The nanobody covered a mostly helical surface of the small ribosomal subunit protein bS20 from a Planctomycetota bacterium. Lysines and an arginine gave this surface a positive character, with polar and hydrophobic side chains lying between them. All structures and changes in binding described here came from computation, not experiment.

Target sequence: MANSLQAKKRIRQNEKSRLRNKGAKSEIKTLTKKFHSMVESQDKAGAESAFQELSSCLDKAAKNNLYHRNNIARQKSTIAGLLAGLNG

Starting nanobody: QVQLVESGGGLVRPGGSLRLSCAASGSISSFDYMGWYRQAPGKQRELVARITSLGTTLYADSVKGRFTISRDNAKNAVYLQMNSLKPEDTAVYYCNAEIWDDGYDEYWGQGTQVTVSS

The two are predicted to dock like this:
């Protein structure tokens, strides 16, 4: 029974982290769909706004090790290229 | 679990054409991105083309105007039409798919060799 209080604390901290990570992943999913919809409809202002929100969420996800850095870099490169295609 | 299988690679002379196909073992309608990357010996893997679930396309500058990516959701396939091929297009070409749903899933094919040589 040694460390049973530490084990209970670790379980609570793991669950809080899991819920926070799930929320961040859900937000990235939502912003990704929003961004792509704005690009497809050629709404430049909407796409630029969604790009800023999505980029911010992706940066936070990279800092929190939620996704592999290379995967984040690929997503960021893709959304930047798609936005540039609208503006150009 | 989705599997991606590339086909259509081969040896072609400069100026020639090839059409790569990427067949998925399941529905591709749920992927946020599908696309093609390539890797030449001694070089890093690089983007060639991507297509979104809505059909918007993105190309590397080096292939714009020569390559066309397309998708066919009914056949669960993505294609790369490669025209005006140059020796510098020589590489292994990889099909890629990504889902940014409640998590992140990515899938890669095993690659198909494209060689552009006199």
């Amino acid at each position: 029974m040694a460390n049973s209080l530490q084990a209970k604390k670790r379980i609570r901290q793991n669950e809080k982290s899991r819920l926070r990570n799930k929320g961040a992943k859900s937000e990235i999913k939502t912003l990704t769909k929003k961004f792509h919809s704005m690009v497809e409809s050629q709404d430049k202002a909407g796409a630029e706004s969604a790009f800023q929100e999505l980029s911010s969420c992706l940066d936070k996800a990279a800092k929190n090790n939620l996704y592999h850095r290379n995967n984040i870099a690929r997503q960021k490169s893709t959304i930047a290229g798609l936005l540039a295609g609208l503006n150009g | 679990q989705v599997q991606l299988v590339e086909s259509g690679g081969g040896l072609v002379r400069p100026g020639g054409s090839l059409r790569l196909s990427c067949a998925a073992s399941g529905s591709i309608s749920s992927f946020d991105y599908m696309g093609w990357y390539r890797q030449a010996p001694g070089k890093q893997r690089e983007l060639v083309a991507r297509i979104t679930s809505l059909g918007t396309t993105l190309y590397a500058d080096s292939v714009k105007g020569r390559f066309t990516i397309s998708r066919d959701n009914a056949k669960n396939a993505v294609y790369l039409q490669m025209n005006s091929l140059k020796p510098e297009d020589t590489a292994v070409y990889y099909c890629n798919a990504e889902i940014w749903d409640d998590g992140y899933d990515e899938y890669w094919g095993q690659g198909t060799q494209v060689t552009v040589s006199s």

Residues are numbered sequentially along each chain, without an antibody numbering scheme. In the starting model, the nanobody's CDR1 and CDR2 loops lay around target His36 and Thr78, while CDR3 reached target Lys29, Tyr67, Asn71 and Arg74. Every mutation was made in the nanobody, and each variant was compared with the reference, the best design up to that point.

Mutating leucine 54 to tyrosine in CDR2 appeared to impair predicted binding. The leucine had rested against target His36 and Glu40, whereas the tyrosine lay against Thr32, Lys33 and His36. Binder Thr52 and Thr56 picked up contacts with target His36, but binder Tyr33 lost its packing on target His36 and Thr78. The larger ring may have unsettled its neighbors.

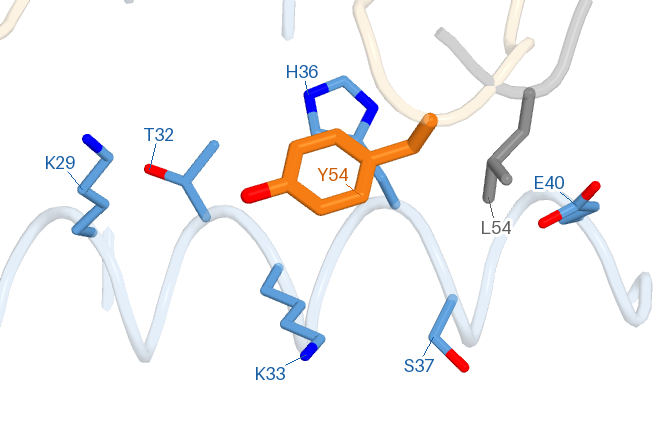
Leucine 54 to tyrosine near target Thr32, Lys33, His36 and Glu40, with the old side chain gray, the new one orange and target residues blue. In every panel, a dashed line is a polar contact in that particular model; the text counts only contacts that most of the models share.

It seemed that changing leucine 58 to tyrosine left predicted affinity far lower. This CDR2 leucine had packed against target Thr78 and Gly81, and the variant could not be placed reliably. Glycine lets a partner come close to the helix backbone, where a long, rigid ring may fit poorly.

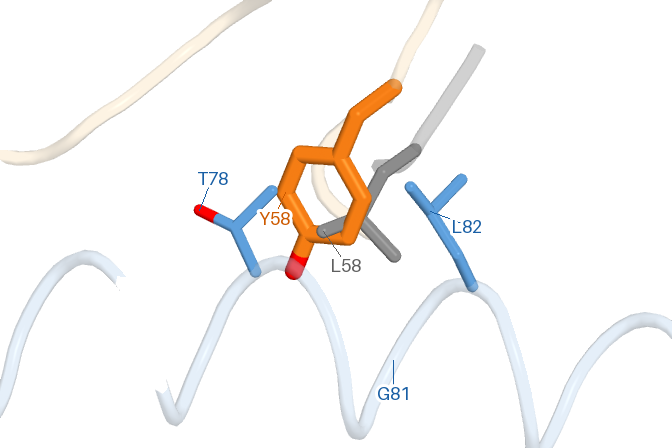
Leucine 58 to tyrosine beside target Thr78, Gly81 and Leu82.

When arginine 50 to serine was introduced into CDR2 of the reference, modelled binding declined sharply. The arginine had both hydrogen-bonded to target Thr78 and packed against it. No dependable pose emerged, but serine was probably too short for either role.

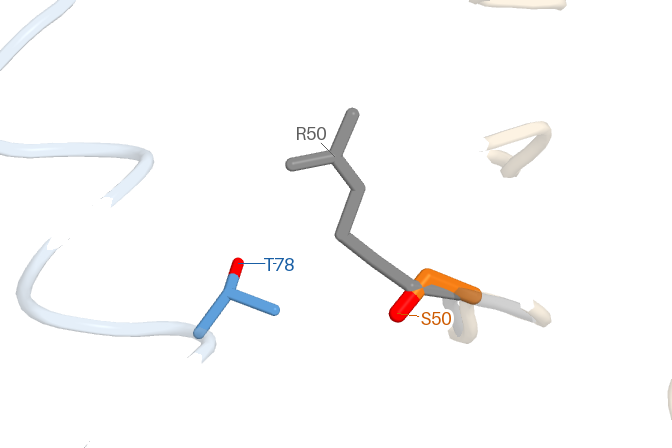
Arginine 50 to serine near target Thr78, with the variant laid onto the reference's pose.

For leucine 54 to isoleucine, the model expected binding to fall steeply, and it found no convincing pose. Isoleucine is just as large and hydrophobic as leucine but branches closer to the backbone, so the fit against target His36 and Glu40 apparently depended on shape.

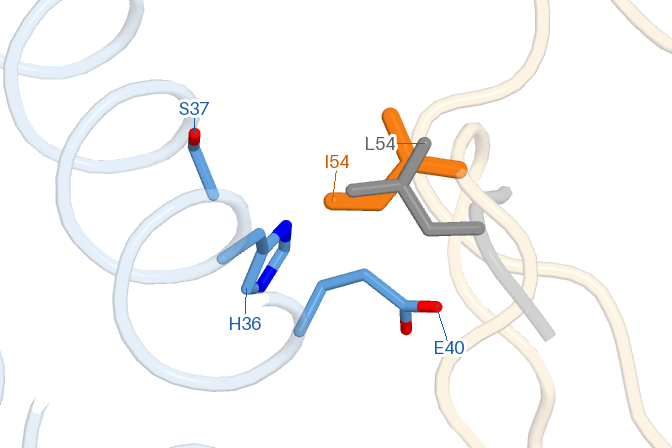
Leucine 54 to isoleucine beside target His36, Ser37 and Glu40.

With tyrosine 104 changed to phenylalanine in CDR3, the nanobody was predicted to bind about equally well. The ring still packed on target Tyr67 and Asn71, while the hydrogen bond to target Arg74 disappeared with the hydroxyl. That bond seemed dispensable, although a new backbone hydrogen bond from binder Asp102 to target Lys25 may have compensated. The reference kept its tyrosine.

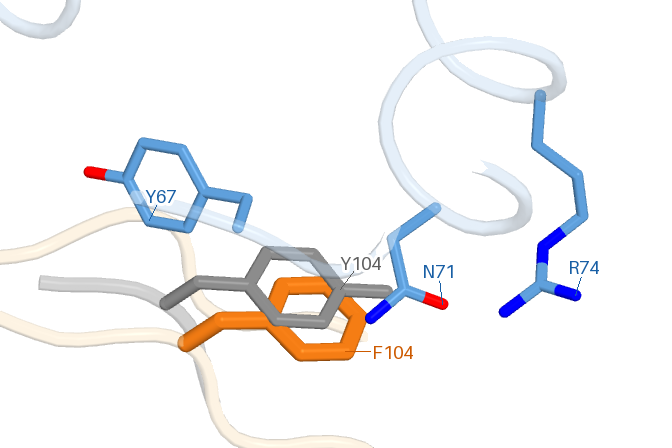
Tyrosine 104 to phenylalanine beside target Tyr67, Asn71 and Arg74.

The variant combining aspartate 32 to proline, aspartate 102 to alanine and tyrosine 104 to leucine underperformed the reference in predicted binding. It gave up a CDR1 salt bridge to target Lys33, a negative charge near target Lys25 and Lys29, and the ring against target Tyr67. Its pose was uncertain, and no single mutation could be blamed.

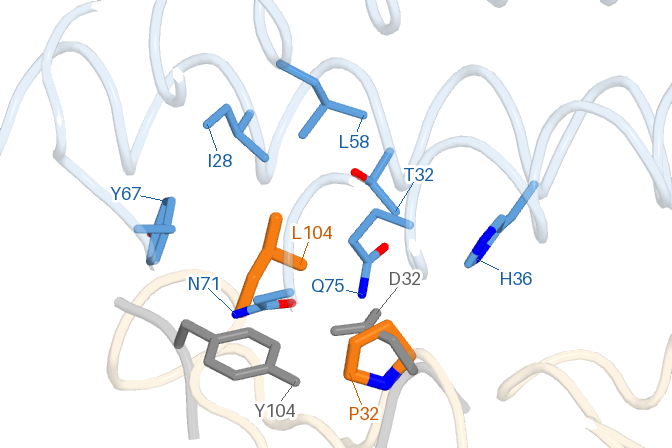
Tyrosine 104 to leucine and aspartate 32 to proline, with target Thr32, His36, Tyr67 and Asn71.

Together, tyrosine 33 to serine, tryptophan 100 to asparagine and aspartate 102 to tryptophan appeared to impair computed binding severely. The CDR1 tyrosine had engaged target His36, Gln75 and Thr78, and the original CDR3 tryptophan had covered target Ile28, Leu58, Tyr67, Asn71, Ile72 and Gln75. No credible complex formed, plausibly because small polar residues could not replace so much aromatic surface, though the individual effects were not separated.

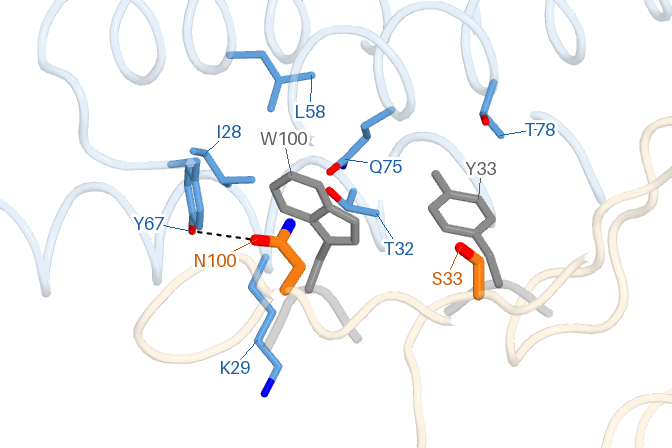
Tryptophan 100 to asparagine and tyrosine 33 to serine, with target Ile28, Leu58, Tyr67, Gln75 and Thr78.

Changing tyrosine 33 to proline seemed to leave predicted affinity much lower, with no trustworthy pose. The tyrosine had hydrogen-bonded to target His36 and Gln75 while packing on both and on Thr78. Proline lacks the reach and the polar group for this, and it also constrains the backbone.

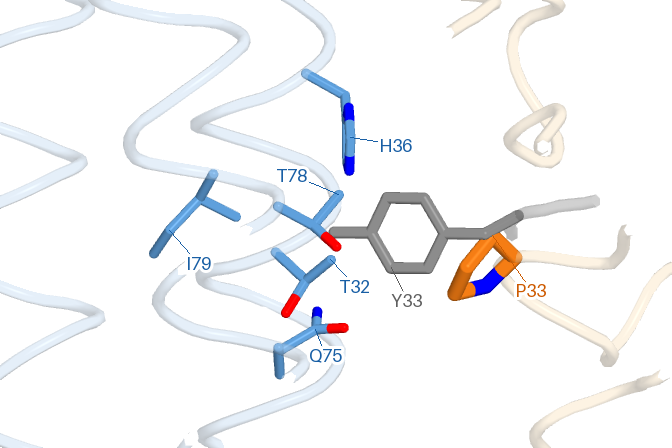
Tyrosine 33 to proline near target His36, Gln75 and Thr78.

When leucine 54 to proline was introduced, modelled binding declined and the pose became uncertain. Proline's side chain curls back onto its own backbone, so it probably could not extend toward target His36 and Glu40 as leucine had.

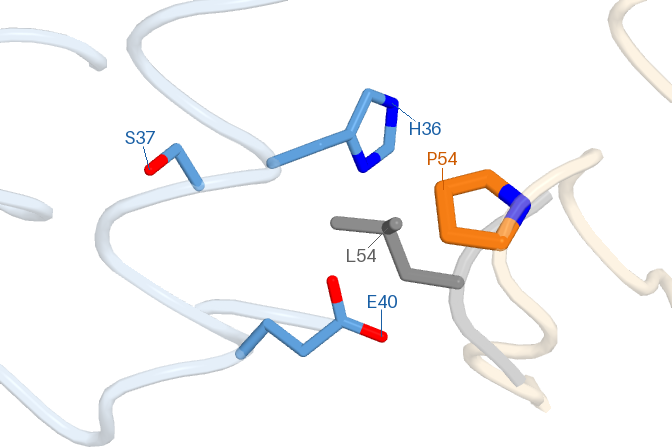
Leucine 54 to proline beside target His36, Ser37 and Glu40.

For threonine 56 to alanine, glycine 103 to glutamine and aspartate 105 to glutamate together, the model expected binding to rise. In CDR2, Thr56 had hydrogen-bonded to target Glu40, and Ala56 did so through its backbone. Neither new CDR3 residue touched the target steadily. Elsewhere, binder Thr52 gained packing on target His36, binder Leu54 reached target Ser37, and binder Trp100 hydrogen-bonded to target Gln75. The interface may have settled more snugly, but the credit could not be divided. This variant became the reference.

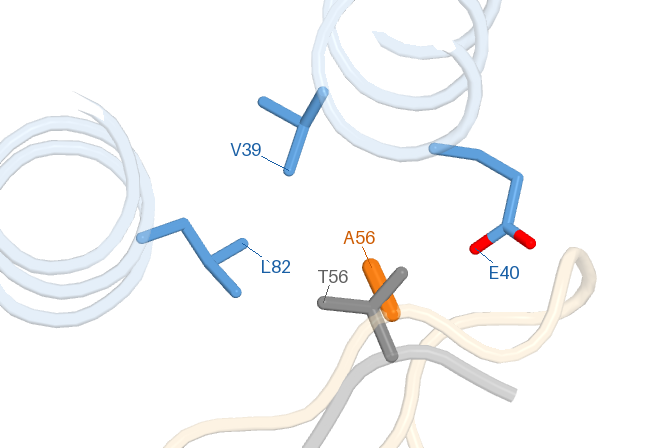
Threonine 56 to alanine near target Val39, Glu40 and Leu82.

With leucine 58 changed to asparagine, the nanobody was predicted to bind far worse than the new reference and had no reliable pose. Asparagine is close to leucine in size but polar. Since tyrosine had also fared badly, the patch at target Thr78 and Gly81 seemed to suit a compact hydrophobic group.

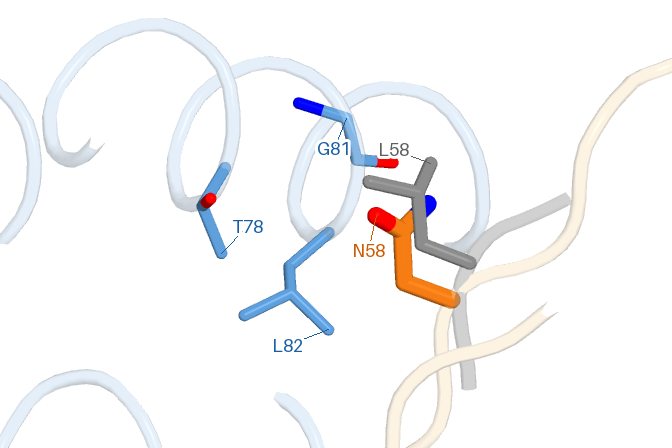
Leucine 58 to asparagine beside target Thr78, Gly81 and Leu82.

The variant carrying tyrosine 33 to leucine fell far short of the reference in computed binding and could not be positioned with confidence. Leucine is hydrophobic, but it offers neither a flat ring nor a hydroxyl, which suggested that greasy bulk was not enough beside target His36 and Gln75.

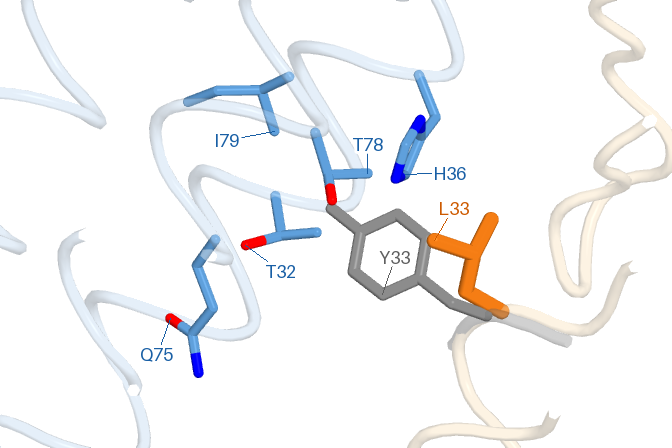
Tyrosine 33 to leucine near target His36, Gln75 and Thr78.

Combining leucine 58 to asparagine, tyrosine 104 to leucine and glutamate 105 to tyrosine appeared to weaken predicted binding greatly. Binder Asn58 touched target Gly81 and Leu82 but left Thr78. Binder Leu104 lay against target Asn71 and Arg74, losing the Tyr67 packing and the hydrogen bond, while binder Tyr105 made no lasting contact. The salt bridge from binder Asp101 to target Lys29 also went. The asparagine had been damaging alone and might have accounted for much of the loss.

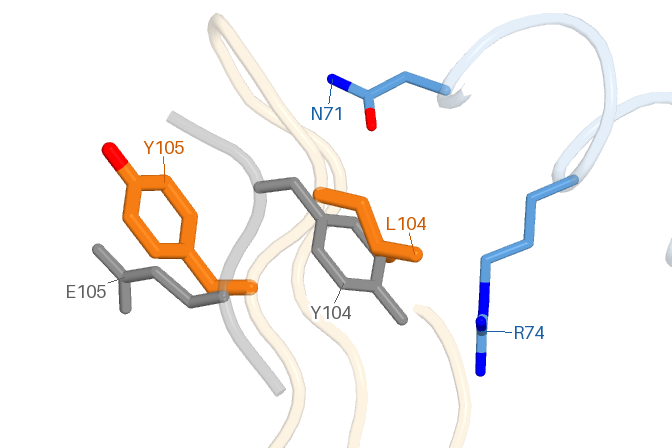
Tyrosine 104 to leucine and glutamate 105 to tyrosine, with target Asn71 and Arg74 and the reference laid onto the variant's pose.

It seemed that tryptophan 100 to phenylalanine left modelled affinity far lower. The smaller ring kept target Tyr67 and Gln75 but no longer reached Asn71 or Ile72. Lacking the indole nitrogen, it made no hydrogen bond to target Gln75, and binder Tyr33 lost its own bond to that residue. The site apparently needed tryptophan's full breadth.

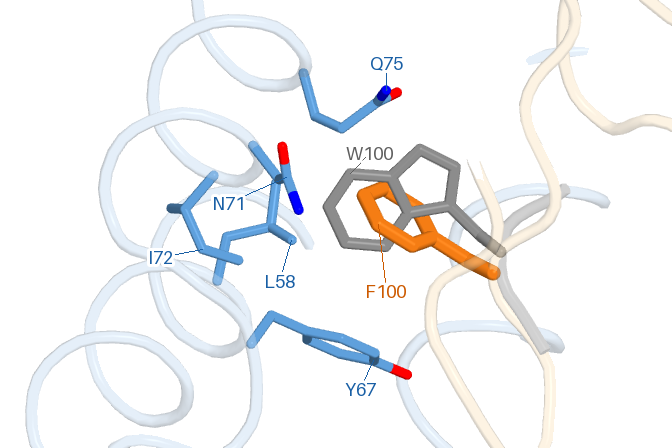
Tryptophan 100 to phenylalanine among target Leu58, Tyr67, Asn71, Ile72 and Gln75.

When aspartate 32 to glutamine, arginine 50 to glutamine and leucine 54 to glycine were introduced together, predicted binding declined. Binder position 32 only grazed the target before and after. Binder Gln50 kept a hydrogen bond to target Thr78 without packing on it, and binder Gly54 gave up the packing on target His36, Ser37 and Glu40. Lost packing was a likely cause, though its source was not isolated.

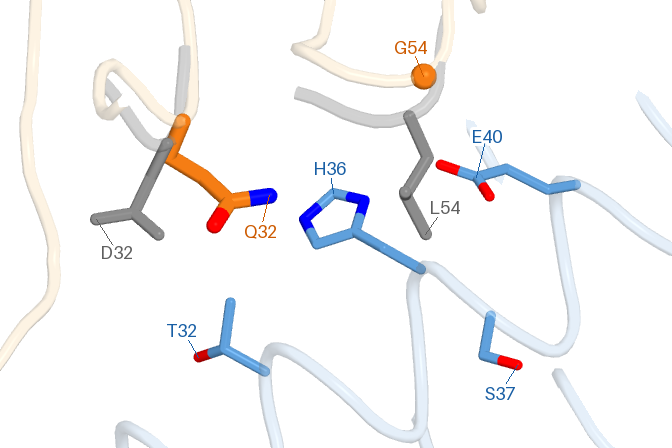
Leucine 54 to glycine and aspartate 32 to glutamine, with target Thr32, His36, Ser37 and Glu40.

For glutamine 103 to glycine, a return to the starting residue, the model expected binding to rise. The glutamine had made no steady contact, and glycine only brushed target Lys25 and Tyr67. However, binder Asp32 now packed on target Thr32 and regained its salt bridge to target Lys33, and binder Trp100 reached target Leu58. Hydrogen bonds from CDR3 to target Lys25, Tyr67 and Gln75 were lost. Glycine's flexibility may have let the loop seat better, and the earlier gain had presumably come from Ala56, Glu105 or both. This variant became the reference.

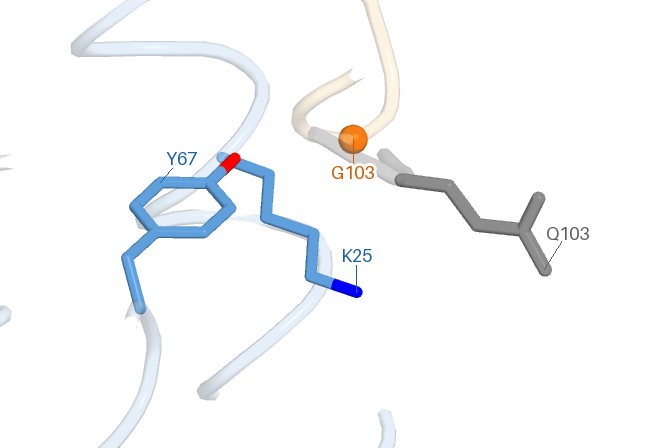
Glutamine 103 to glycine near target Lys25 and Tyr67.

With threonine 52 changed to serine, glutamate 98 to aspartate and aspartate 101 to tyrosine, the nanobody was predicted to bind much worse. The original residues had respectively packed on target His36 and formed salt bridges with target Arg74 and Lys29. Shortening the first two and neutralizing the third could have weakened any of these, but without a dependable pose the cause stayed open.

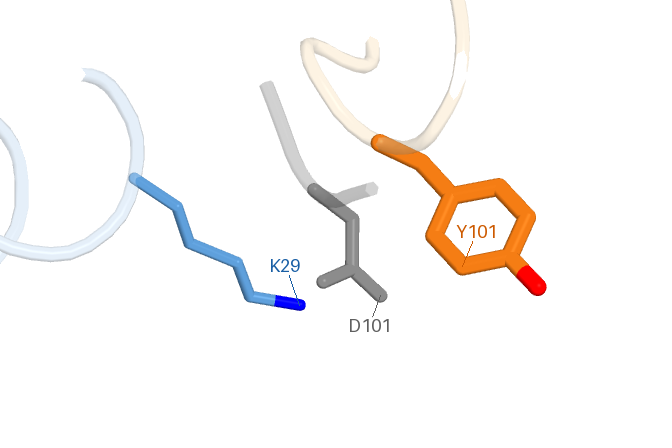
Aspartate 101 to tyrosine beside target Lys29.

The variant with tyrosine 33 to methionine trailed the reference by a wide margin in predicted binding and had no convincing pose. Methionine is long and adaptable, yet like leucine and proline it probably could not reproduce tyrosine's ring packing and hydrogen bonding at target His36 and Gln75.

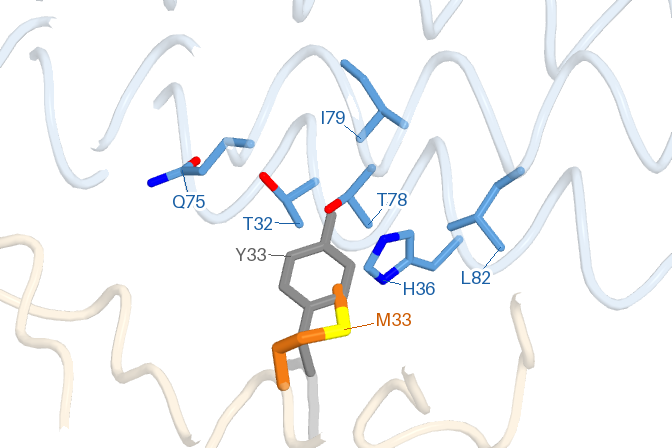
Tyrosine 33 to methionine near target His36, Gln75 and Thr78.

Leucine 58 to asparagine, tryptophan 100 to histidine and tyrosine 104 to leucine together appeared to impair modelled binding heavily, leaving the pose unresolved. The variant put a polar group in place of the leucine at target Thr78 and Gly81 and shrank both side chains that had covered target Tyr67 and Asn71. Because the asparagine was harmful alone, this said little about the other mutations.

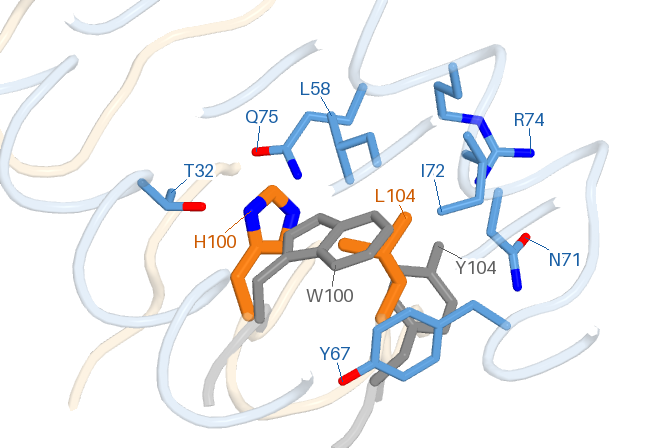
Tryptophan 100 to histidine and tyrosine 104 to leucine near target Tyr67, Asn71, Ile72 and Gln75, with the variant laid onto the reference's pose.

The best design overall differed from the start only by threonine 56 to alanine and aspartate 105 to glutamate. It was predicted to bind far better than the starting nanobody, with a confidently modelled interface.

Final nanobody: QVQLVESGGGLVRPGGSLRLSCAASGSISSFDYMGWYRQAPGKQRELVARITSLGATLYADSVKGRFTISRDNAKNAVYLQMNSLKPEDTAVYYCNAEIWDDGYEEYWGQGTQVTVSS

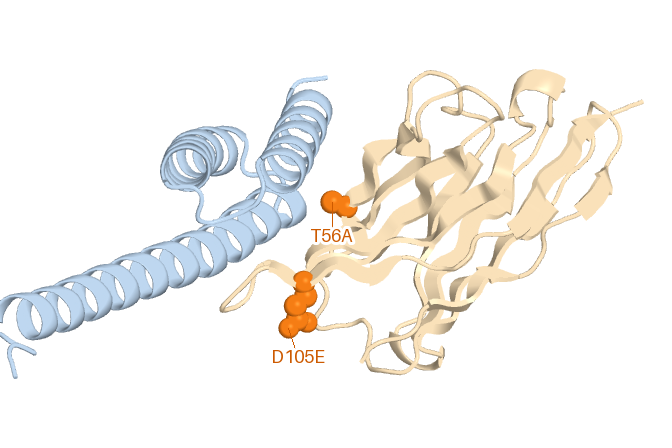
The whole final complex, with the target pale blue, the nanobody pale orange and the side chains that differ from the start as orange spheres.

The predictions favored an interface built on two aromatic residues of the binder: Tyr33, packing and hydrogen-bonding at target His36 and Gln75, and Trp100, spanning target Leu58, Tyr67, Asn71, Ile72 and Gln75. In CDR2 they favored leucine at 54 against target His36, Ser37 and Glu40, leucine at 58 against target Thr78 and Gly81, and the long Arg50 reaching target Thr78. At binder position 104, either tyrosine or phenylalanine served.

Around this core, the preferred design met target Lys33 with Asp32, target Lys29 with Asp101 and Asp102, and target Arg74 with Glu98 and Glu106, although none of these acidic residues was tested alone. The predictions also favored glycine at binder position 103, and Ala56 and Glu105 as a pair. They argued against shrinking Tyr33, Trp100 or Arg50, putting a polar or bulky group at binder position 58, or altering the shape of Leu54, even to isoleucine.